Fitting an antibody to a flavin reductase family protein

The surface this antibody covered was made mostly of β-strands, bordered by loops and a short stretch of helix. It belonged to a flavin reductase family protein from Alphaproteobacteria, and it offered a mixture of aromatic, aliphatic and charged side chains, along with exposed backbone.

Target sequence: MATKHLLEMEPVDPLMFRNVMGTFATGVAVVTSVADGVDHGMTMNALTSVSLEPCMLLICPRRGSATGRAISESGHFVVNILTSDQNDLSSQFMGNFEDRFEGVDVESSYAGPMLAGALAHIGCRVSNIHTAGDHDIVLAEALFCNGSEGSPLLFFKGGLGGFAPEGATGSDVGWSKAPRRAGATGVAKF

Starting antibody, heavy and light variable domains: VH: QVQLQQSGPELVRPGASVKISCKASGYSFKHHEMNWVKQRPGQGLEWIGWIFPGSGYTKYNEKFKGKATLTVDKSSSTAFMQLSSLTSEDSAVYFCATRSARNKEYWGQGTTVTVSS VL: DIVMTQAAFSNPVTLGTSASISCRSSKSLLSENQIIYFYWYLQRPGQSPQLLIYRVSKRQSGVPDRFSGSGSGTDFALRISRVEAEDVGVYYCGQDLFHLFTFGTGTKLELK

Folding the sequences together gives this model.
Amino acid sequence: MATKHLLEMEPVDPLMFRNVMGTFATGVAVVTSVADGVDHGMTMNALTSVSLEPCMLLICPRRGSATGRAISESGHFVVNILTSDQNDLSSQFMGNFEDRFEGVDVESSYAGPMLAGALAHIGCRVSNIHTAGDHDIVLAEALFCNGSEGSPLLFFKGGLGGFAPEGATGSDVGWSKAPRRAGATGVAKF
Amino acid sequence: QVQLQQSGPELVRPGASVKISCKASGYSFKHHEMNWVKQRPGQGLEWIGWIFPGSGYTKYNEKFKGKATLTVDKSSSTAFMQLSSLTSEDSAVYFCATRSARNKEYWGQGTTVTVSS
Amino acid sequence: DIVMTQAAFSNPVTLGTSASISCRSSKSLLSENQIIYFYWYLQRPGQSPQLLIYRVSKRQSGVPDRFSGSGSGTDFALRISRVEAEDVGVYYCGQDLFHLFTFGTGTKLELK
Repeated sequence: MATKHLLEMEPVDPLMFRNVMGTFATGVAVVTSVADGVDHGMTMNALTSVSLEPCMLLICPRRGSATGRAISESGHFVVNILTSDQNDLSSQFMGNFEDRFEGVDVESSYAGPMLAGALAHIGCRVSNIHTAGDHDIVLAEALFCNGSEGSPLLFFKGGLGGFAPEGATGSDVGWSKAPRRAGATGVAKF
Repeated sequence: QVQLQQSGPELVRPGASVKISCKASGYSFKHHEMNWVKQRPGQGLEWIGWIFPGSGYTKYNEKFKGKATLTVDKSSSTAFMQLSSLTSEDSAVYFCATRSARNKEYWGQGTTVTVSS
Repeated sequence: DIVMTQAAFSNPVTLGTSASISCRSSKSLLSENQIIYFYWYLQRPGQSPQLLIYRVSKRQSGVPDRFSGSGSGTDFALRISRVEAEDVGVYYCGQDLFHLFTFGTGTKLELK
């Protein structure tokens, strides 16, 4: 019975890999930084905690991104973890918009711009940068953080949605409703 | 324009406490750490500690734990340092400074504390 | 605890010549691919300290290009080409490991 439900293994290619990795649901963040007085930011889900002593995390920006260069140059960045109500903000920090920060409410910090209304902010100082294929691994110390009440914006199989913990009521969580996607207009991946 | 304006000189007796202030303007006070630095006459710079005004979280140089207490008033964008159990060793100029992630630091003008017996 | 050691005085220099100021860390500040948060400050007489160099070798905005920083591991240096009278003062190195700052002992730059 178990072998009847197993898919055959196939050689990896980039599209299949991206699609399979999309089954690993993640939060969604905007990573922000400042270089030469210019604010930068990009939407990403390539984020993980690394250490508690000291507090460290990593992010994986695409090599050559303007935000990745700003992080390397400044040595600092903010992780802005998005709420389920911030799908539009997520979309705004994708792509090649000339004025990504237009109409965006920010507060300045030591590590860069903090996006108003985010579920959490983590101000980071870069420790190490390693190149890995077409991305960099940016290892960083967490300097300050905060968190607020709210439901996270989640990414799963190319779609965006909310979190519904077991026993939660519908008004507190987005997953009690059909997941909102960037949908037919279709941001496929970060 | 960023400015850090410190309180005026203090003349105090041994064993007393003193509280000096650093009023900030021109930037987002609660999201930039505020540092305090000591300089005795003719001596070098010693880092005392910093406070993150948004949370009130502090870090201290071990030498100054129990001597210095850092606080803020977010509504007035003012940082404070209290020095307790004053001795002649505490006679110094005290600076506040905020550090930029990039390439800008701003320093207050310094506050002279004189502990006279 | 990290101790940053400097000589108390530089060799006296003539205006327009170069000067070099050294700073030694009691522990190595380097691991592979690690960013080094190392600083140089100038304190002119009667003034607050001024940041000159950050991240070992990057000049603060508005700092003349005659100032340059270098070093790794335990040994760091500030070079001043074409010393000017306004460069007189005390130079402090600084480092920042896990957001615990340490100043060097300071080096006074003197003119002949």

All structures and binding effects described here were predicted by computer, and none is an experimental finding. Antibody residues are labelled heavy or light and numbered sequentially along each chain, rather than by an antibody numbering scheme. Residues without a chain label belong to the target.

At the start, the first and third heavy-chain loops gathered around Y110, while heavy F52 rested against F144. The first light-chain loop ran along the strand from R125 to H130, light D96 formed a salt bridge with R125, and light K58 formed one with E73. Each variant was built on the working design, meaning the best so far, and compared with it.

The first variant, heavy S28N/H32L/A101M/R102F, was predicted to diminish binding sharply. Heavy S28 had hydrogen-bonded to the backbone of S108, heavy H32 had lain against S109 and Y110, heavy A101 had made backbone hydrogen bonds to H76 and Y110, and heavy R102 had touched V34. The variant could not be placed reliably on the target, so its new contacts were unknown. Bulky side chains in the third heavy loop may have crowded the site, but no single swap could be blamed.

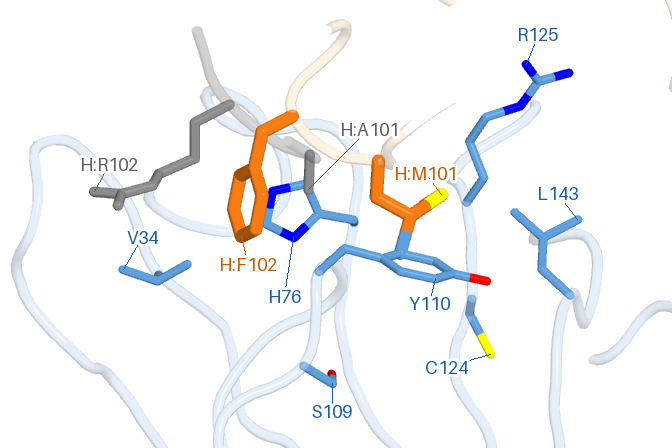
Heavy A101M and R102F near target V34, H76 and Y110, with old side chains in gray, new ones in orange and target residues in blue. In every panel, a dashed line is a polar contact in that particular model; the text follows the consensus of the predictions, so the two can differ.

Light N33H left predicted binding about the same. The asparagine in this first light loop had hydrogen-bonded to H130 and, through its backbone, to N128. Histidine gave up those bonds but stayed against H130 and made a backbone-to-backbone bond with I129, apparently an even trade. It was not kept.

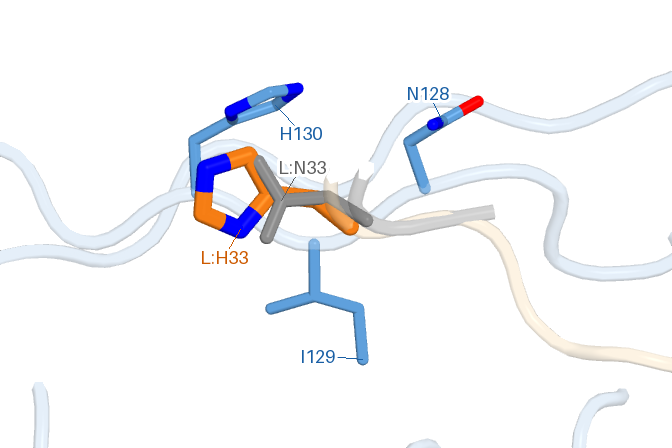
Light N33H beside target N128, I129 and H130.

Light H99T, in the third light loop, also made little difference to predicted binding. Histidine had leaned on L143, whereas the smaller threonine only grazed R125, E141 and L143. Elsewhere, heavy R102 gained a hydrogen bond to the backbone of G37. The histidine's contact seemed dispensable, though it stayed in the working design.

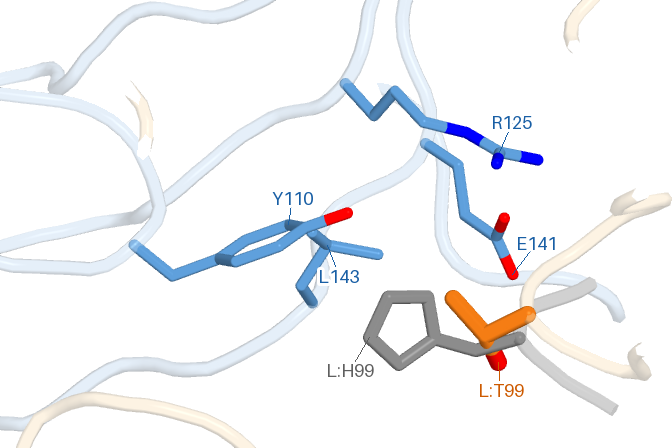
Light H99T with target R125, E141 and L143.

With heavy S28Y, binding was predicted to hold steady. Tyrosine replaced the serine's hydrogen bond to the S108 backbone with contact against E107 and S108. Heavy R102 also came to touch G37, while heavy A101 lost its backbone bond with Y110. Gains and losses may have cancelled, and serine remained.

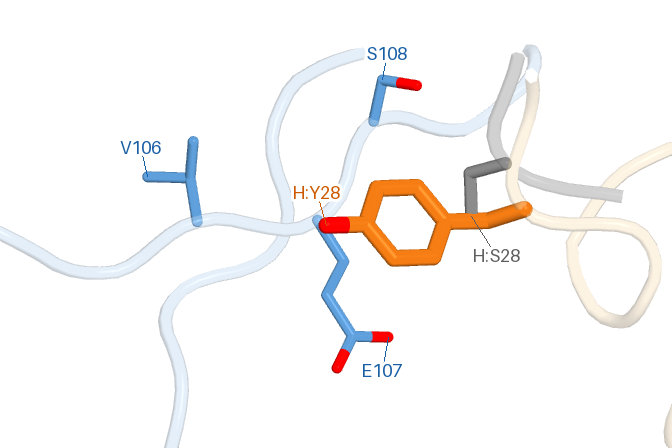
Heavy S28Y next to target V106, E107 and S108.

Light E32S was predicted to diminish binding and was dropped. The glutamate had hydrogen-bonded to N128 through its backbone, which serine could in principle do equally well. The variant had no dependable modelled position on the target, and the contacts did not explain the loss.

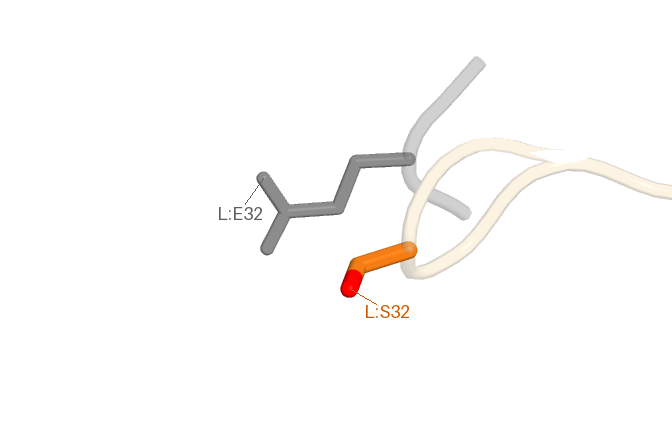
Light E32S, with no target residue close enough to be drawn.

Light I35L was predicted to boost binding. Isoleucine had sat against V126 and paired its backbone with that of S127. Leucine preserved both interactions and also reached I129, and heavy R102 picked up a hydrogen bond to the G37 backbone. The two side chains are the same size, but leucine branches one carbon farther from the backbone, which probably suited this hydrophobic patch better. The variant became the working design.

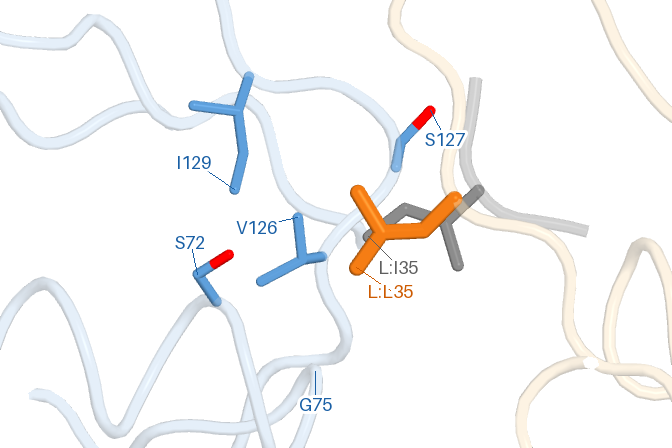
Light I35L among target V126, S127 and I129.

For heavy E33F, the prediction was a boost in binding. The glutamate, in the first heavy loop, had made no lasting contact with the target. Phenylalanine settled against Y110, L143 and F144, a cluster of aromatic and aliphatic side chains. A nonpolar ring could plausibly cover that surface without the cost of stripping water from a charged group. This swap was carried forward alongside light I35L.

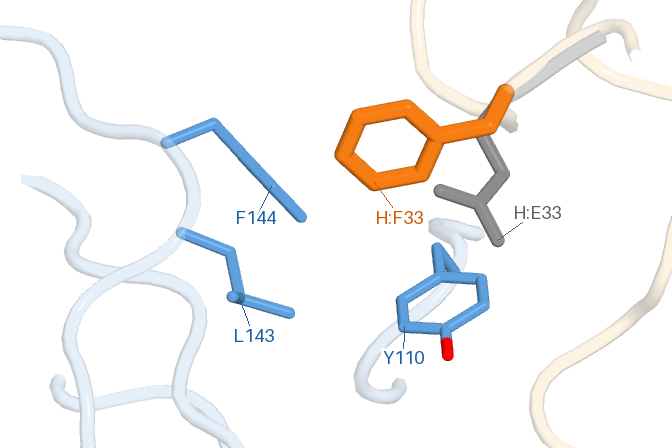
Heavy E33F facing target Y110, L143 and F144.

Light N33D was predicted to diminish binding severely. In the updated working design the asparagine lay against S127, but with aspartate no trustworthy arrangement of the complex emerged. The two residues are nearly identical in shape and histidine had been tolerated here, so the negative charge, right beside light E32, was a likely cause. Asparagine stayed.

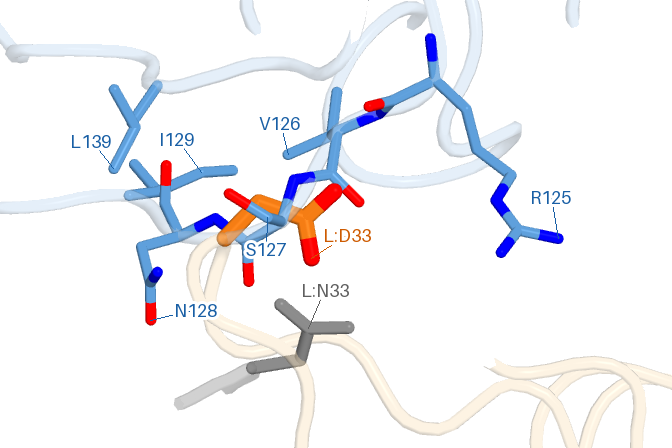
Light N33D laid onto the earlier design's pose, near target S127, N128 and I129.

Heavy H31W/R99I/R102E together with light N33K produced no real change in predicted binding. Heavy W31 kept the histidine's interactions with E107, S109, Y110 and M114 and extended to F144 and N146. Heavy I99 rested on Y110, which the arginine had only brushed. Heavy E102 still touched V34, but lost the arginine's contacts with G37 and its salt bridge to D39.

In the same variant, light K33 shifted from S127 to H130 and paired its backbone with I129, while light E32 lost its bond to N128. Added nonpolar contact may have offset the lost polar interactions, although the swaps could not be judged separately. None was retained.

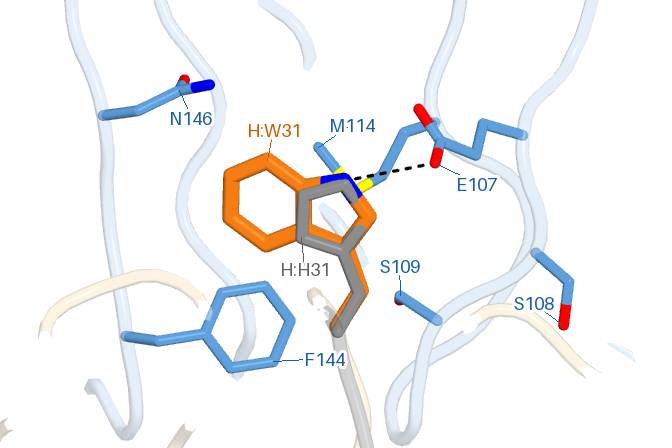
Heavy H31W with target E107, S109, M114, F144 and N146.

A steep drop in binding was predicted for heavy F33V. Valine made no sustained contact where phenylalanine had met Y110, L143 and F144. New hydrogen bonds from heavy H32 to the Y110 backbone and from light H99 to E141 did not compensate, and heavy A101 and light E32 lost contacts with A111 and N128, respectively. Being hydrophobic was evidently not enough at this position, which seemed to need the ring's reach as well. Phenylalanine was kept.

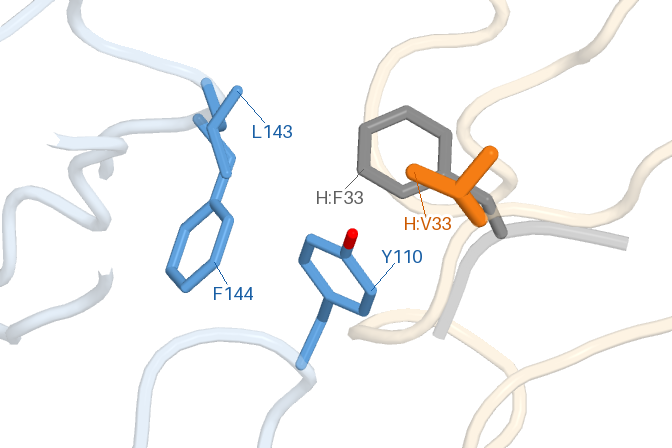
Heavy F33V opposite target Y110, L143 and F144.

Heavy H31Y/S55N/S100D combined with light H99L was predicted to boost binding. Heavy Y31 lay against E107, S109 and M114 and kept the backbone bond with Y110, though it lacked the histidine's hydrogen bond to E107. Heavy N55 stayed clear of the target and heavy D100 only skimmed Y110, as the serines had. Light L99 took over the contact with L143, and heavy A101 lost touch with A111.

Leucine against leucine is a natural hydrophobic pairing, and tyrosine offers a broader ring than histidine. Still, the contacts showed no obvious gain, and no swap could take individual credit. All four entered the working design.

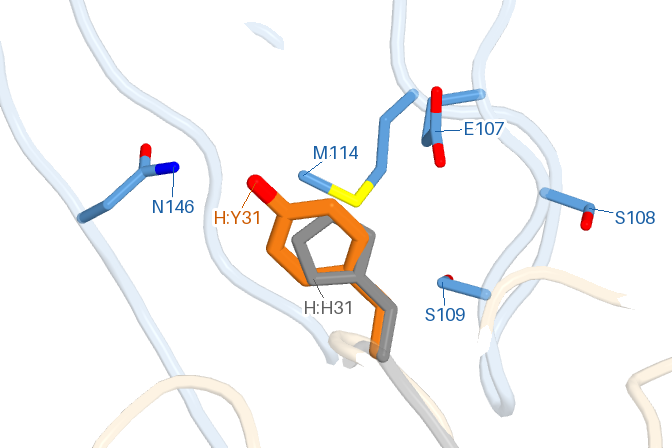
Heavy H31Y alongside target E107, S109 and M114.

Heavy F33K/F52E/N103L with light K58S was predicted to diminish binding greatly. Heavy K33 touched and hydrogen-bonded to Y110 but abandoned L143 and F144. Heavy E52 made only glancing contact with Y110 and F144, where its predecessor had rested on F144. Heavy L103 lost the asparagine's hydrogen bond to the S74 backbone, and light S58 lost the salt bridge to E73.

Beyond the swapped sites, light D96 gained a backbone bond to R125 and heavy H32 lost its bond to the S109 backbone. Replacing two rings with charges beside a hydrophobic cluster probably hurt, but so might the polar losses near the helix. The variant was discarded.

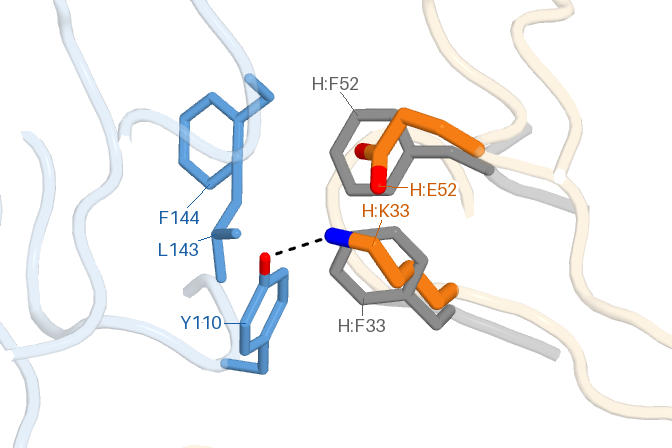
Heavy F33K and F52E near target Y110, L143 and F144.

Heavy A101P was predicted to diminish binding. Alanine by now touched V34, and proline kept that contact while adding S109 and G112, so lost contact was not the explanation. Proline restricts the backbone and has no amide hydrogen to donate, which may have suited the third heavy loop poorly. Alanine remained.

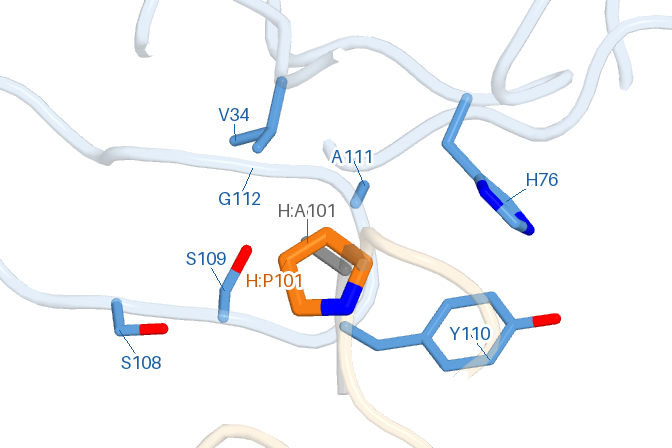
Heavy A101P among target V34, S109 and G112.

Predicted binding was essentially unchanged by light L97M. Leucine had only brushed R125. With methionine, the backbones of light M97 and light D96 both hydrogen-bonded to that arginine, and light L99 moved against it. These extra contacts brought no clear benefit, and the swap was not adopted.

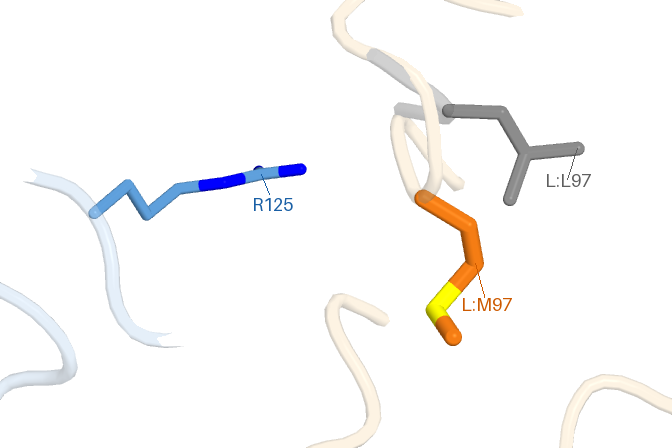
Light L97M beside target R125.

Heavy S28Y, tried on the current working design, was predicted to diminish binding. Tyrosine lay against E107 and S108 as it had earlier, but the serine it replaced now hydrogen-bonded to E107 rather than to the S108 backbone. That bond may have been worth more, particularly since heavy position 31 no longer supplied one to E107. A swap that had been neutral in one setting was thus unfavorable in another, and serine stayed.

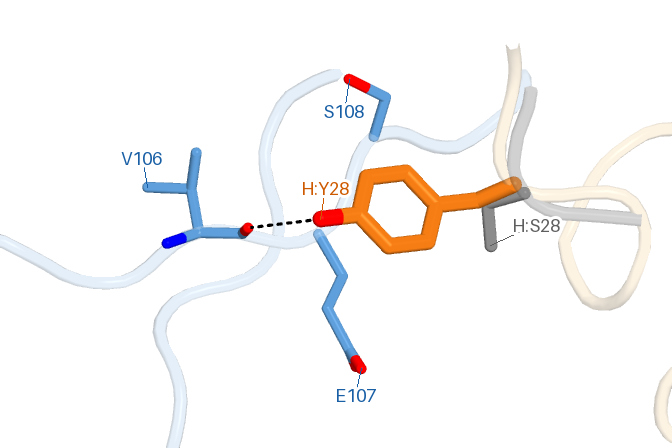
Heavy S28Y near target V106, E107 and S108.

The best design overall carried heavy H31Y/E33F/S55N/S100D and light I35L/H99L. It was predicted to boost binding greatly over the starting antibody, and its interface was modelled with confidence.

Final sequence: VH: QVQLQQSGPELVRPGASVKISCKASGYSFKYHFMNWVKQRPGQGLEWIGWIFPGNGYTKYNEKFKGKATLTVDKSSSTAFMQLSSLTSEDSAVYFCATRDARNKEYWGQGTTVTVSS VL: DIVMTQAAFSNPVTLGTSASISCRSSKSLLSENQLIYFYWYLQRPGQSPQLLIYRVSKRQSGVPDRFSGSGSGTDFALRISRVEAEDVGVYYCGQDLFLLFTFGTGTKLELK

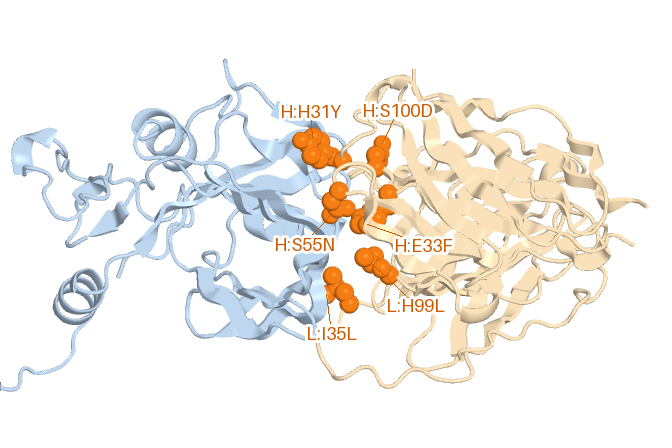
The whole final complex, with the target in pale blue, the antibody in pale orange and side chains that differ from the start as orange spheres.

Taken together, the predictions favored two well-fitted hydrophobic contacts: phenylalanine at heavy 33 against Y110, L143 and F144, and leucine at light 35 against V126 and I129. The best design supported these with rings at heavy 31 and 52 and leucine at light 99, though those were not shown to help individually. It also kept backbone pairing with Y110 and the S127 to I129 strand, hydrogen bonds from light Y37 and light R55 to the target backbone, and salt bridges from light K58 to E73 and light D96 to R125.

The predictions also favored serine at heavy 28 to hydrogen-bond with E107, alanine over proline at heavy 101, and glutamate over serine at light 32. They argued against a small or charged side chain at heavy 33, aspartate at light 33, and replacing several contacting heavy-loop residues with bulkier or nonpolar ones at once.